# A helical minibinder for a Wuchereria bancrofti protein

The target is an Inhibitor of Apoptosis domain-containing protein from Wuchereria bancrofti, possibly a single domain of it.

Target sequence: MLITLLIAFYLRFYGLFHSVEKLKRYHKDYQNMAAIVDLLNWDAYTEHIFCSNRLKSFTKNAWPHQQSVNLSPEKMAKAGFFFDPDDDNIDGVSCPFCLKSLTGWEDSDDPLVEHAKRKDICYFARLDKDEKEWTVEDFLRLLAQRRASMMV

Starting 80-residue binder: SEQTEKDIKEAVKILEEIVKMKGDPYKFLKYLKKLKEMVKREKTQEEREAFAQEVFQRLRKKGVDSPLVPIILIALLVSV

This is the structural model for those sequences.
Amino acid sequence: MLITLLIAFYLRFYGLFHSVEKLKRYHKDYQNMAAIVDLLNWDAYTEHIFCSNRLKSFTKNAWPHQQSVNLSPEKMAKAGFFFDPDDDNIDGVSCPFCLKSLTGWEDSDDPLVEHAKRKDICYFARLDKDEKEWTVEDFLRLLAQRRASMMV
Amino acid sequence: SEQTEKDIKEAVKILEEIVKMKGDPYKFLKYLKKLKEMVKREKTQEEREAFAQEVFQRLRKKGVDSPLVPIILIALLVSV
């Protein structure tokens, strides 16, 4: 079990003489360790964490709203979505962090506003921060969100 | 070994940079992959743990006490 292995290494790495305050933080530390392990076992699906790869999912495929001012590939990717259609949902998109799927887009929709409706459960929507400005902590929390979403 | 000492020095520099990082998750990932390759160059788990411990101790002596350092080092040991 990954958590058991992380605990064993954590205890061996720090030895027996770490502070009570550090012990109280161990839960967050293990979440961050697990997020980094996920990054180091990267696969094609996890690449949508980066905006440039989300953009390619729209521009290299049959996104039906290419001509839309509000639903352009650039605006969809920046709002945190990648193109994820199926036979019943030809304009289906998904968030790589909270795993929410949305479909039935209209030209008057604003993809960022639609994603912001999920601020209480999606850290990407709540963070609302350009990718280039992300701290390492922001990034690790986004990955922790994804791991938590995948477990539901 | 001489390669191990070079890798320890480089890993210390990389982790100092990660601690100071304000953005660029691509660069963070690139650094993590580079650190992973350095750890993989050690042949045994005992050597890998010794490598990680030496990097950790050098950073502590330099006053670098960010929790990211042990978090990253432990994640690397698990991932190789």

The site is largely hydrophobic. Binder helices 3 and 4 meet the target's first helix around F9, R12 and F13. Helices 2 and 4 cover target I36 and L40, while helix 2 and the preceding loop reach target F50, W134, V136 and F139.

All structures and binding outcomes here come from computational prediction, with none measured. Each design is built from and compared with the best so far, called the working design.

## 1. I18P and E49S

Binder I18, in helix 1, only grazes target V136, while E49, in helix 3, forms a salt bridge with target R12. Replacing them with proline and serine is predicted to be very harmful. S49 keeps a hydrogen bond to R12, but P18 makes no stable contact. Proline lacks the amide hydrogen a helix needs and probably disturbs the fold, though the lost charge pair may contribute.

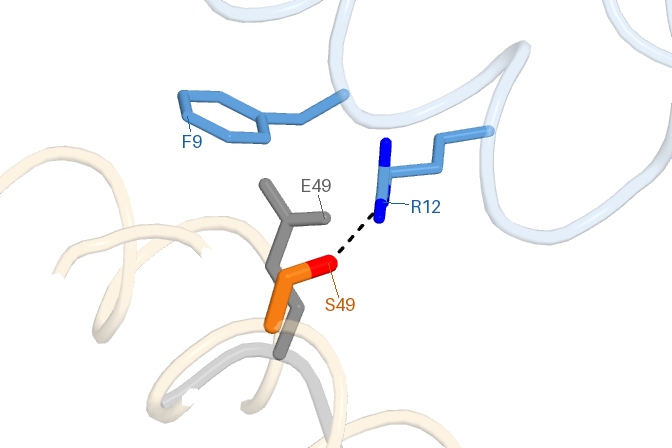
E49S beside target F9 and R12, with the old side chain gray, the new one orange and target residues blue. In every panel, a dashed line is a polar contact in that particular model; a bond that most other predictions lack is treated as absent in the text.

## 2. V78I and S79I

At the end of helix 4, binder V78 nestles among target L5, L6, F9 and V37, and S79 rests on target L40. The double isoleucine mutation is predicted to be harmful. I78 touches only target L2 and L5, I79 adds target V37, and binder K36 loses hold of L40. The extra bulk may shift the helix end out of its seat.

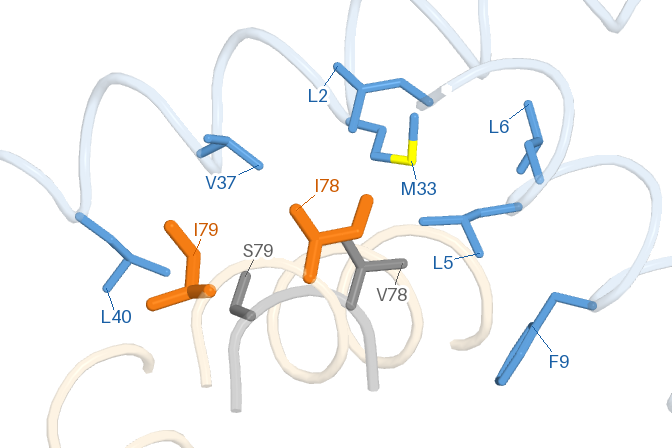
V78I and S79I with target L2, L5, L6, F9, V37 and L40.

## 3. Q45F

Binder Q45, in helix 3, lies just within reach of target F9. The prediction for phenylalanine here is harmful. The new ring does pack against F9 and no other contact is lost, so the contacts leave the result unexplained.

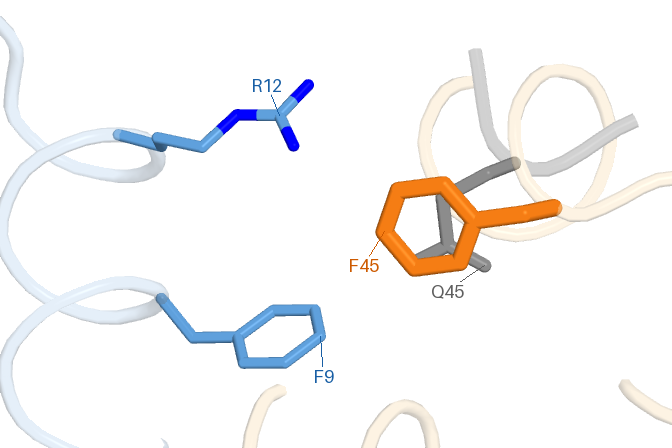
Q45F near target F9 and R12.

## 4. L29V and E49F

Binder L29, in helix 2, lies against target L39 and F50, and E49 pairs with target R12. Together the mutations are predicted to be harmless but bring no gain, so neither is kept. V29 retains its partners and adds target F139, while F49 lies against target F9, R12 and F13. Aromatic packing may compensate for the missing salt bridge.

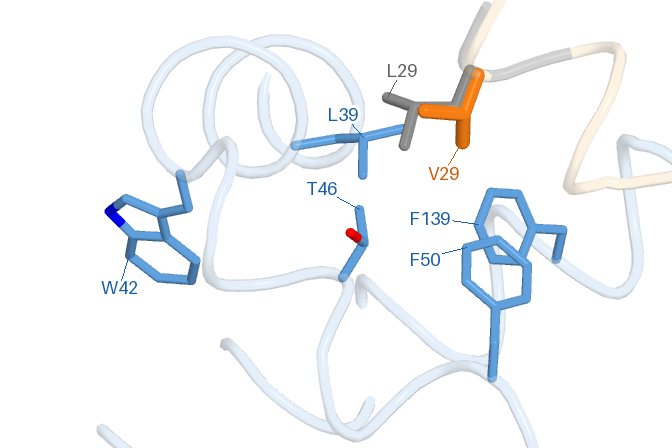
L29V among target L39, F50 and F139.

## 5. Y26F and I74N

Binder Y26, in helix 2, leans on target F50, and I74, in helix 4, contacts target Y10, F13 and M33. This pair is predicted to be harmful. F26 still meets F50, while N74 touches target F9 and M33, and binder V78 slips off target L6 and F9. An amide may sit poorly among these nonpolar groups, but the loss of the tyrosine hydroxyl could also matter.

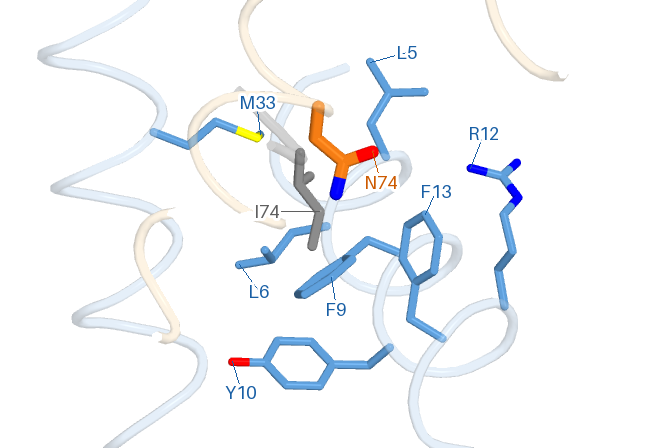
I74N with target F9, Y10, F13 and M33.

## 6. Q53A and I74S

Binder Q53, in helix 3, packs against target F13 and hydrogen-bonds to its backbone. I74 sits against target Y10, F13 and M33. Shrinking both is predicted to be neutral, and the starting binder remains the working design. A53 hardly reaches F13, but S74 keeps M33 and hydrogen-bonds to the Y10 backbone, and binder P70 gains Y10. Neither original side chain appears indispensable.

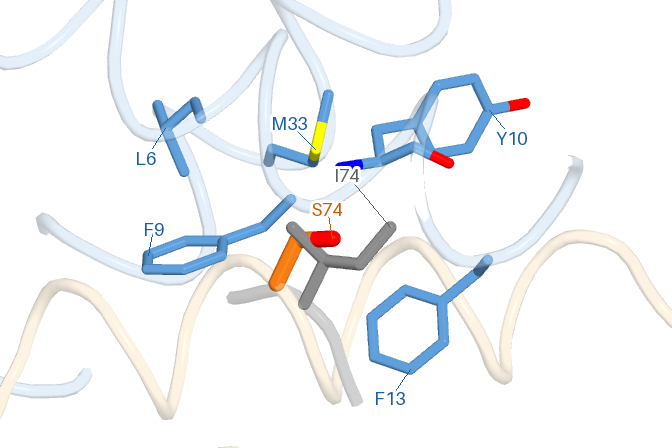
I74S with target Y10, F13 and M33.

## 7. K22A and Y26I

Binder K22, in the loop before helix 2, brushes target E133, W134 and T135, and Y26 rests on target F50. A harmful effect is predicted for these mutations. A22 remains peripheral and I26 still reaches F50, but binder M21 loses target V136. Isoleucine may be a poor substitute for a flat ring, or the loop may have shifted.

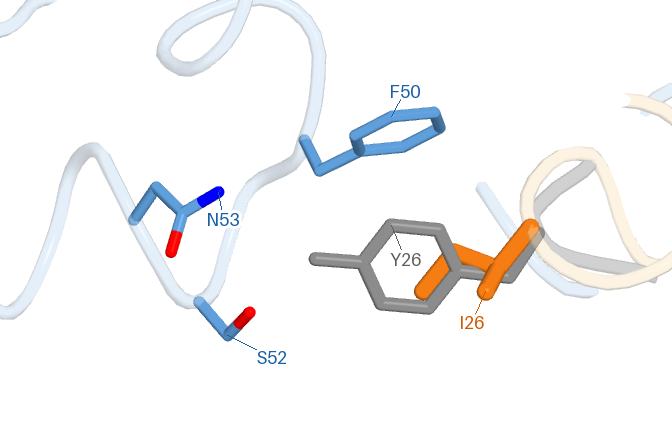
Y26I beside target F50, S52 and N53.

## 8. L76F

Binder L76, in helix 4, makes only glancing contact with target L40. Phenylalanine, introduced alone, is predicted to be very harmful. It packs against L40, but binder K36 no longer does, and binder L32 loses target I36. The rigid ring probably crowds helix 2 away from the target.

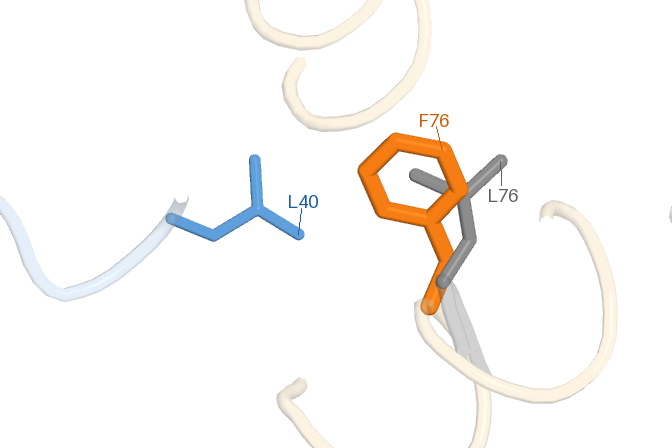
L76F beside target L40.

## 9. L29V and A75Y

Binder L29 contacts target L39 and F50, and A75, in helix 4, sits against target I36. The combination is predicted to be very harmful. The complex cannot be modelled with confidence, so no new contacts can be described. Since L29V was tolerated in design 4, the likelier cause is tyrosine overfilling the space of a methyl group.

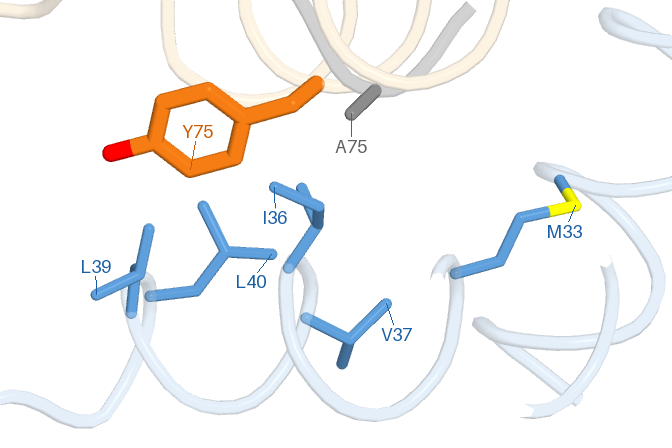
A75Y with target M33, I36, V37, L39 and L40.

## 10. M38F and I71S

Binder M38, in helix 2, has no lasting target contact, while I71, in helix 4, presses on target D29, N32 and M33. These mutations are predicted to be helpful, and both enter the working design. F38 stays off the interface, and S71 only skims its neighbors. Elsewhere, binder F28 gains target L140, binder L32 gains target L39, and binder K22 forms a backbone hydrogen bond with target T135. Serine may relieve crowding beside polar D29 and N32, or F38 may steady the fold.

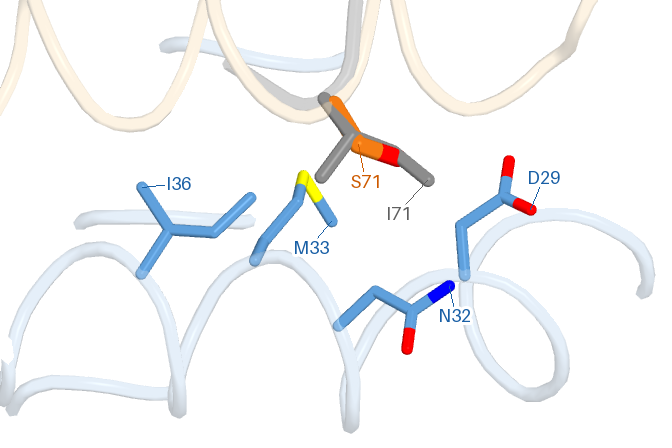
I71S with target D29, N32, M33 and I36.

## 11. L76A and S79M

In the new working design, binder L76 and S79 both rest on target L40. Exchanging them for alanine and methionine is predicted to be harmful. A76 loses contact, while M79 spreads across target V37, L40 and N41. As in design 2, a larger residue at 79 accompanies a setback, although the gap left at 76 could equally be responsible.

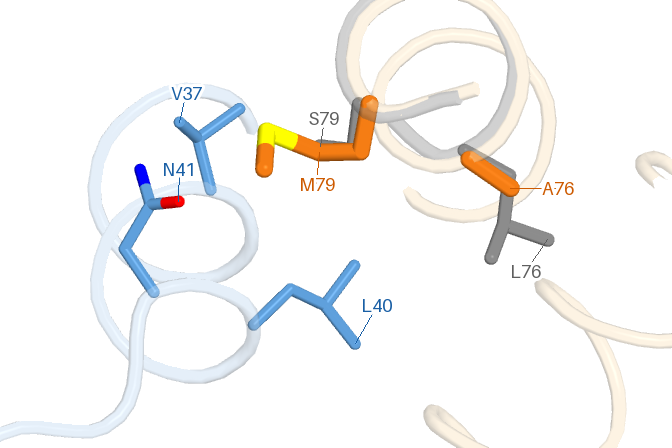
S79M and L76A with target V37, L40 and N41.

## 12. L73F

Binder L73, in helix 4, lies against target F13. Phenylalanine is predicted to be harmless, without an advantage, and is not retained. F73 keeps the contact and binder P70 gains F13, but binder K22 loses its bond to target T135 and binder K36 packs less against target L40. Either hydrophobic side chain seems able to cover F13.

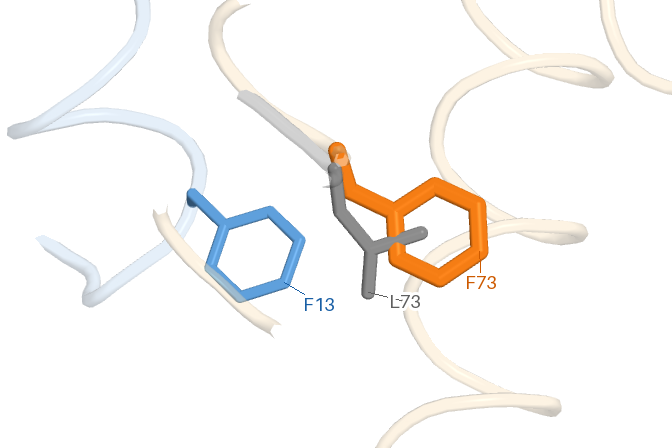
L73F beside target F13.

## 13. P25I

Binder P25, at the start of helix 2, meets target F50, W134 and F139. The prediction for isoleucine is helpful, and it joins the working design. I25 touches the same rings, while binder Y26 trades a hydrogen bond to target S52 for one to target E131, and binder L29 gains F139. The K22 backbone bond is lost. A larger aliphatic side chain probably fits this aromatic cluster better, and removing proline may let the backbone adjust.

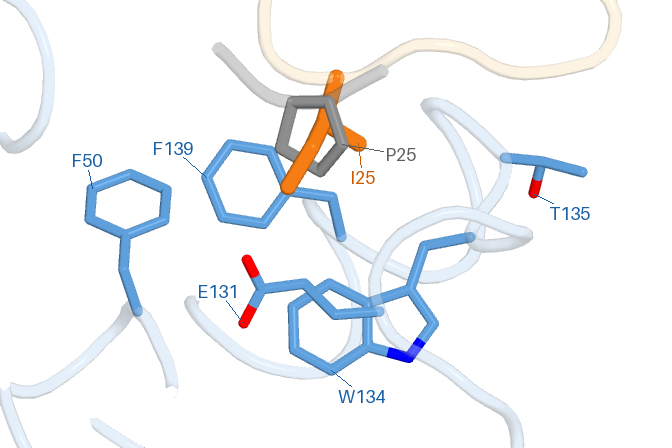
P25I with target F50, E131, W134 and F139.

## 14. M21I and I74A

Binder M21, in the loop, now scarcely reaches target V136, and I74 contacts target F9, Y10, F13 and M33. The pair is predicted to be helpful and is carried forward. I21 packs against V136, and A74 keeps only F9. Around it, binder E49, A52 and P70 gain target F9, F13 and Y10, respectively. Alanine may let helices 3 and 4 settle closer, but the credit cannot be divided between the mutations.

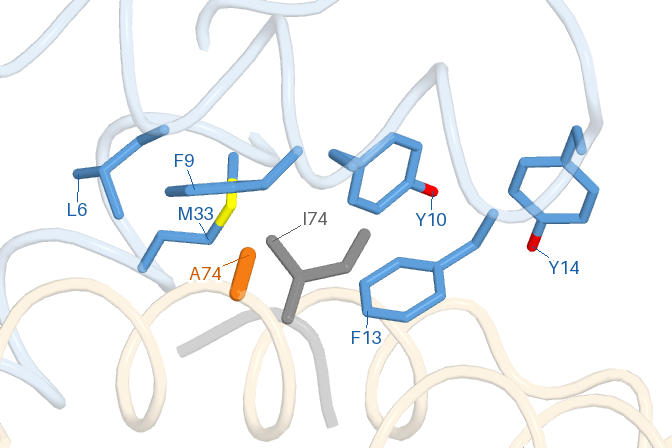
I74A with target F9, Y10, F13 and M33.

## 15. L76Q

Binder L76 lies against target L40. Glutamine is predicted to make little difference, so leucine stays. Q76 preserves the contact, although binder L32 loses target L39. Taken with the phenylalanine and alanine designs, this suggests that a medium-sized, flexible side chain matters more here than hydrophobicity.

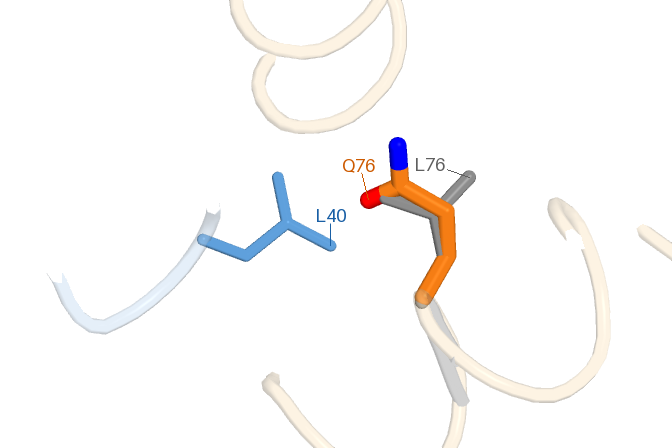
L76Q beside target L40.

## 16. F56Y and L73K

Binder F56, in helix 3, covers target F13 and Y14, and L73 also meets F13. Mutating both is predicted to be harmful. Neither Y56 nor K73 holds a stable contact, and binder E49 loses target F9 and its salt bridge to target R12. Adding a hydroxyl and a charge probably disrupts the nonpolar cover over F13, with their separate shares unknown.

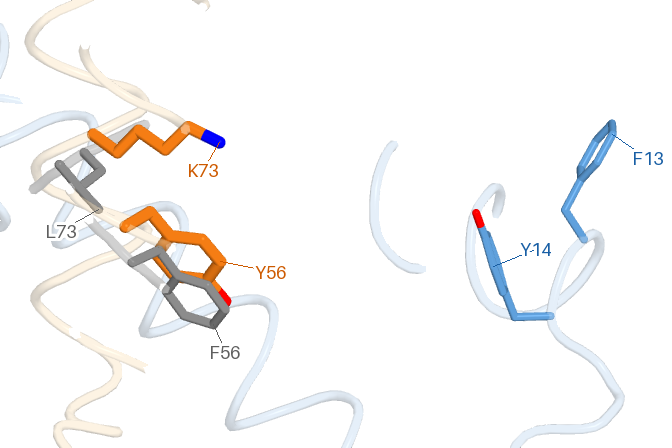
F56Y and L73K near target F13 and Y14.

## 17. G23Q and P70Q

Binder G23, in the loop, skims target K132, W134 and T135, while P70, in helix 4, packs against target Y10 and Y14. Glutamine at both positions is predicted to be harmful. Q23 hydrogen-bonds to the backbone of target E133, but Q70 largely leaves the tyrosines, and binder F28 loses target F139. The new bond apparently cannot repay the lost packing, and glycine and proline may also help shape the backbone.

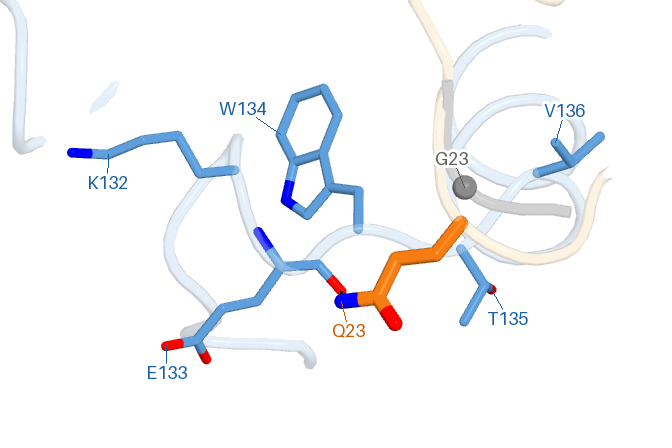
G23Q with target K132, E133, W134 and T135.

## The resulting binder

Design 14 is the best overall, carrying M21I, P25I, M38F, I71S and I74A. It is predicted to be far better than the starting binder, and its interface is modelled with confidence.

Final sequence: SEQTEKDIKEAVKILEEIVKIKGDIYKFLKYLKKLKEFVKREKTQEEREAFAQEVFQRLRKKGVDSPLVPSILAALLVSV

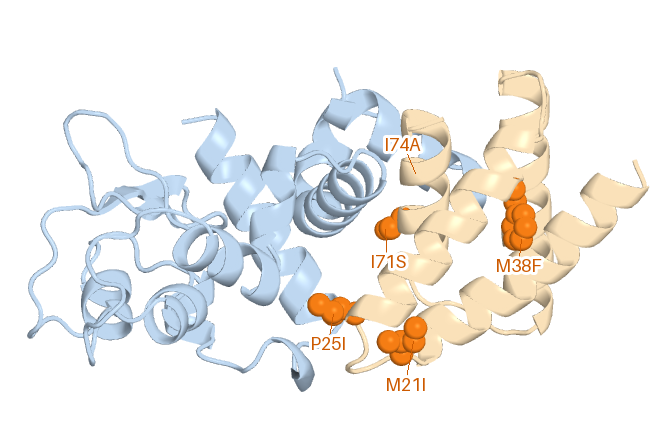
The final complex, with the target pale blue, the binder pale orange and side chains that differ from the start as orange spheres.

## What the target asks of a binder

The predictions favor closely fitted hydrophobic packing across three patches. At target W134, V136 and F139, they favor binder isoleucine at 25, supported by I21, F28 and L29. Tyrosine at 26 adds packing on target F50 and a hydrogen bond to target E131.

Along the target's first helix, they favor nonpolar binder residues at 56 and 73 over target F13, proline at 70 against target Y10 and Y14, and L77 and V78 at target F9. The polar contacts of binder E49 and Q53 appear replaceable.

Near target M33, I36 and L40, they favor small residues at binder 71, 74, 75 and 79 and a medium, flexible one at 76, with binder L32 and K36 packing alongside. Most of these preferences come from paired mutations and remain tentative.

The changes to avoid are large rings at binder 45, 75 or 76, extra bulk at 78 and 79, proline within helix 1, and polar replacements in the cover over target F13. A mutation that gains a contact can still lose overall, especially when its neighbors give up theirs.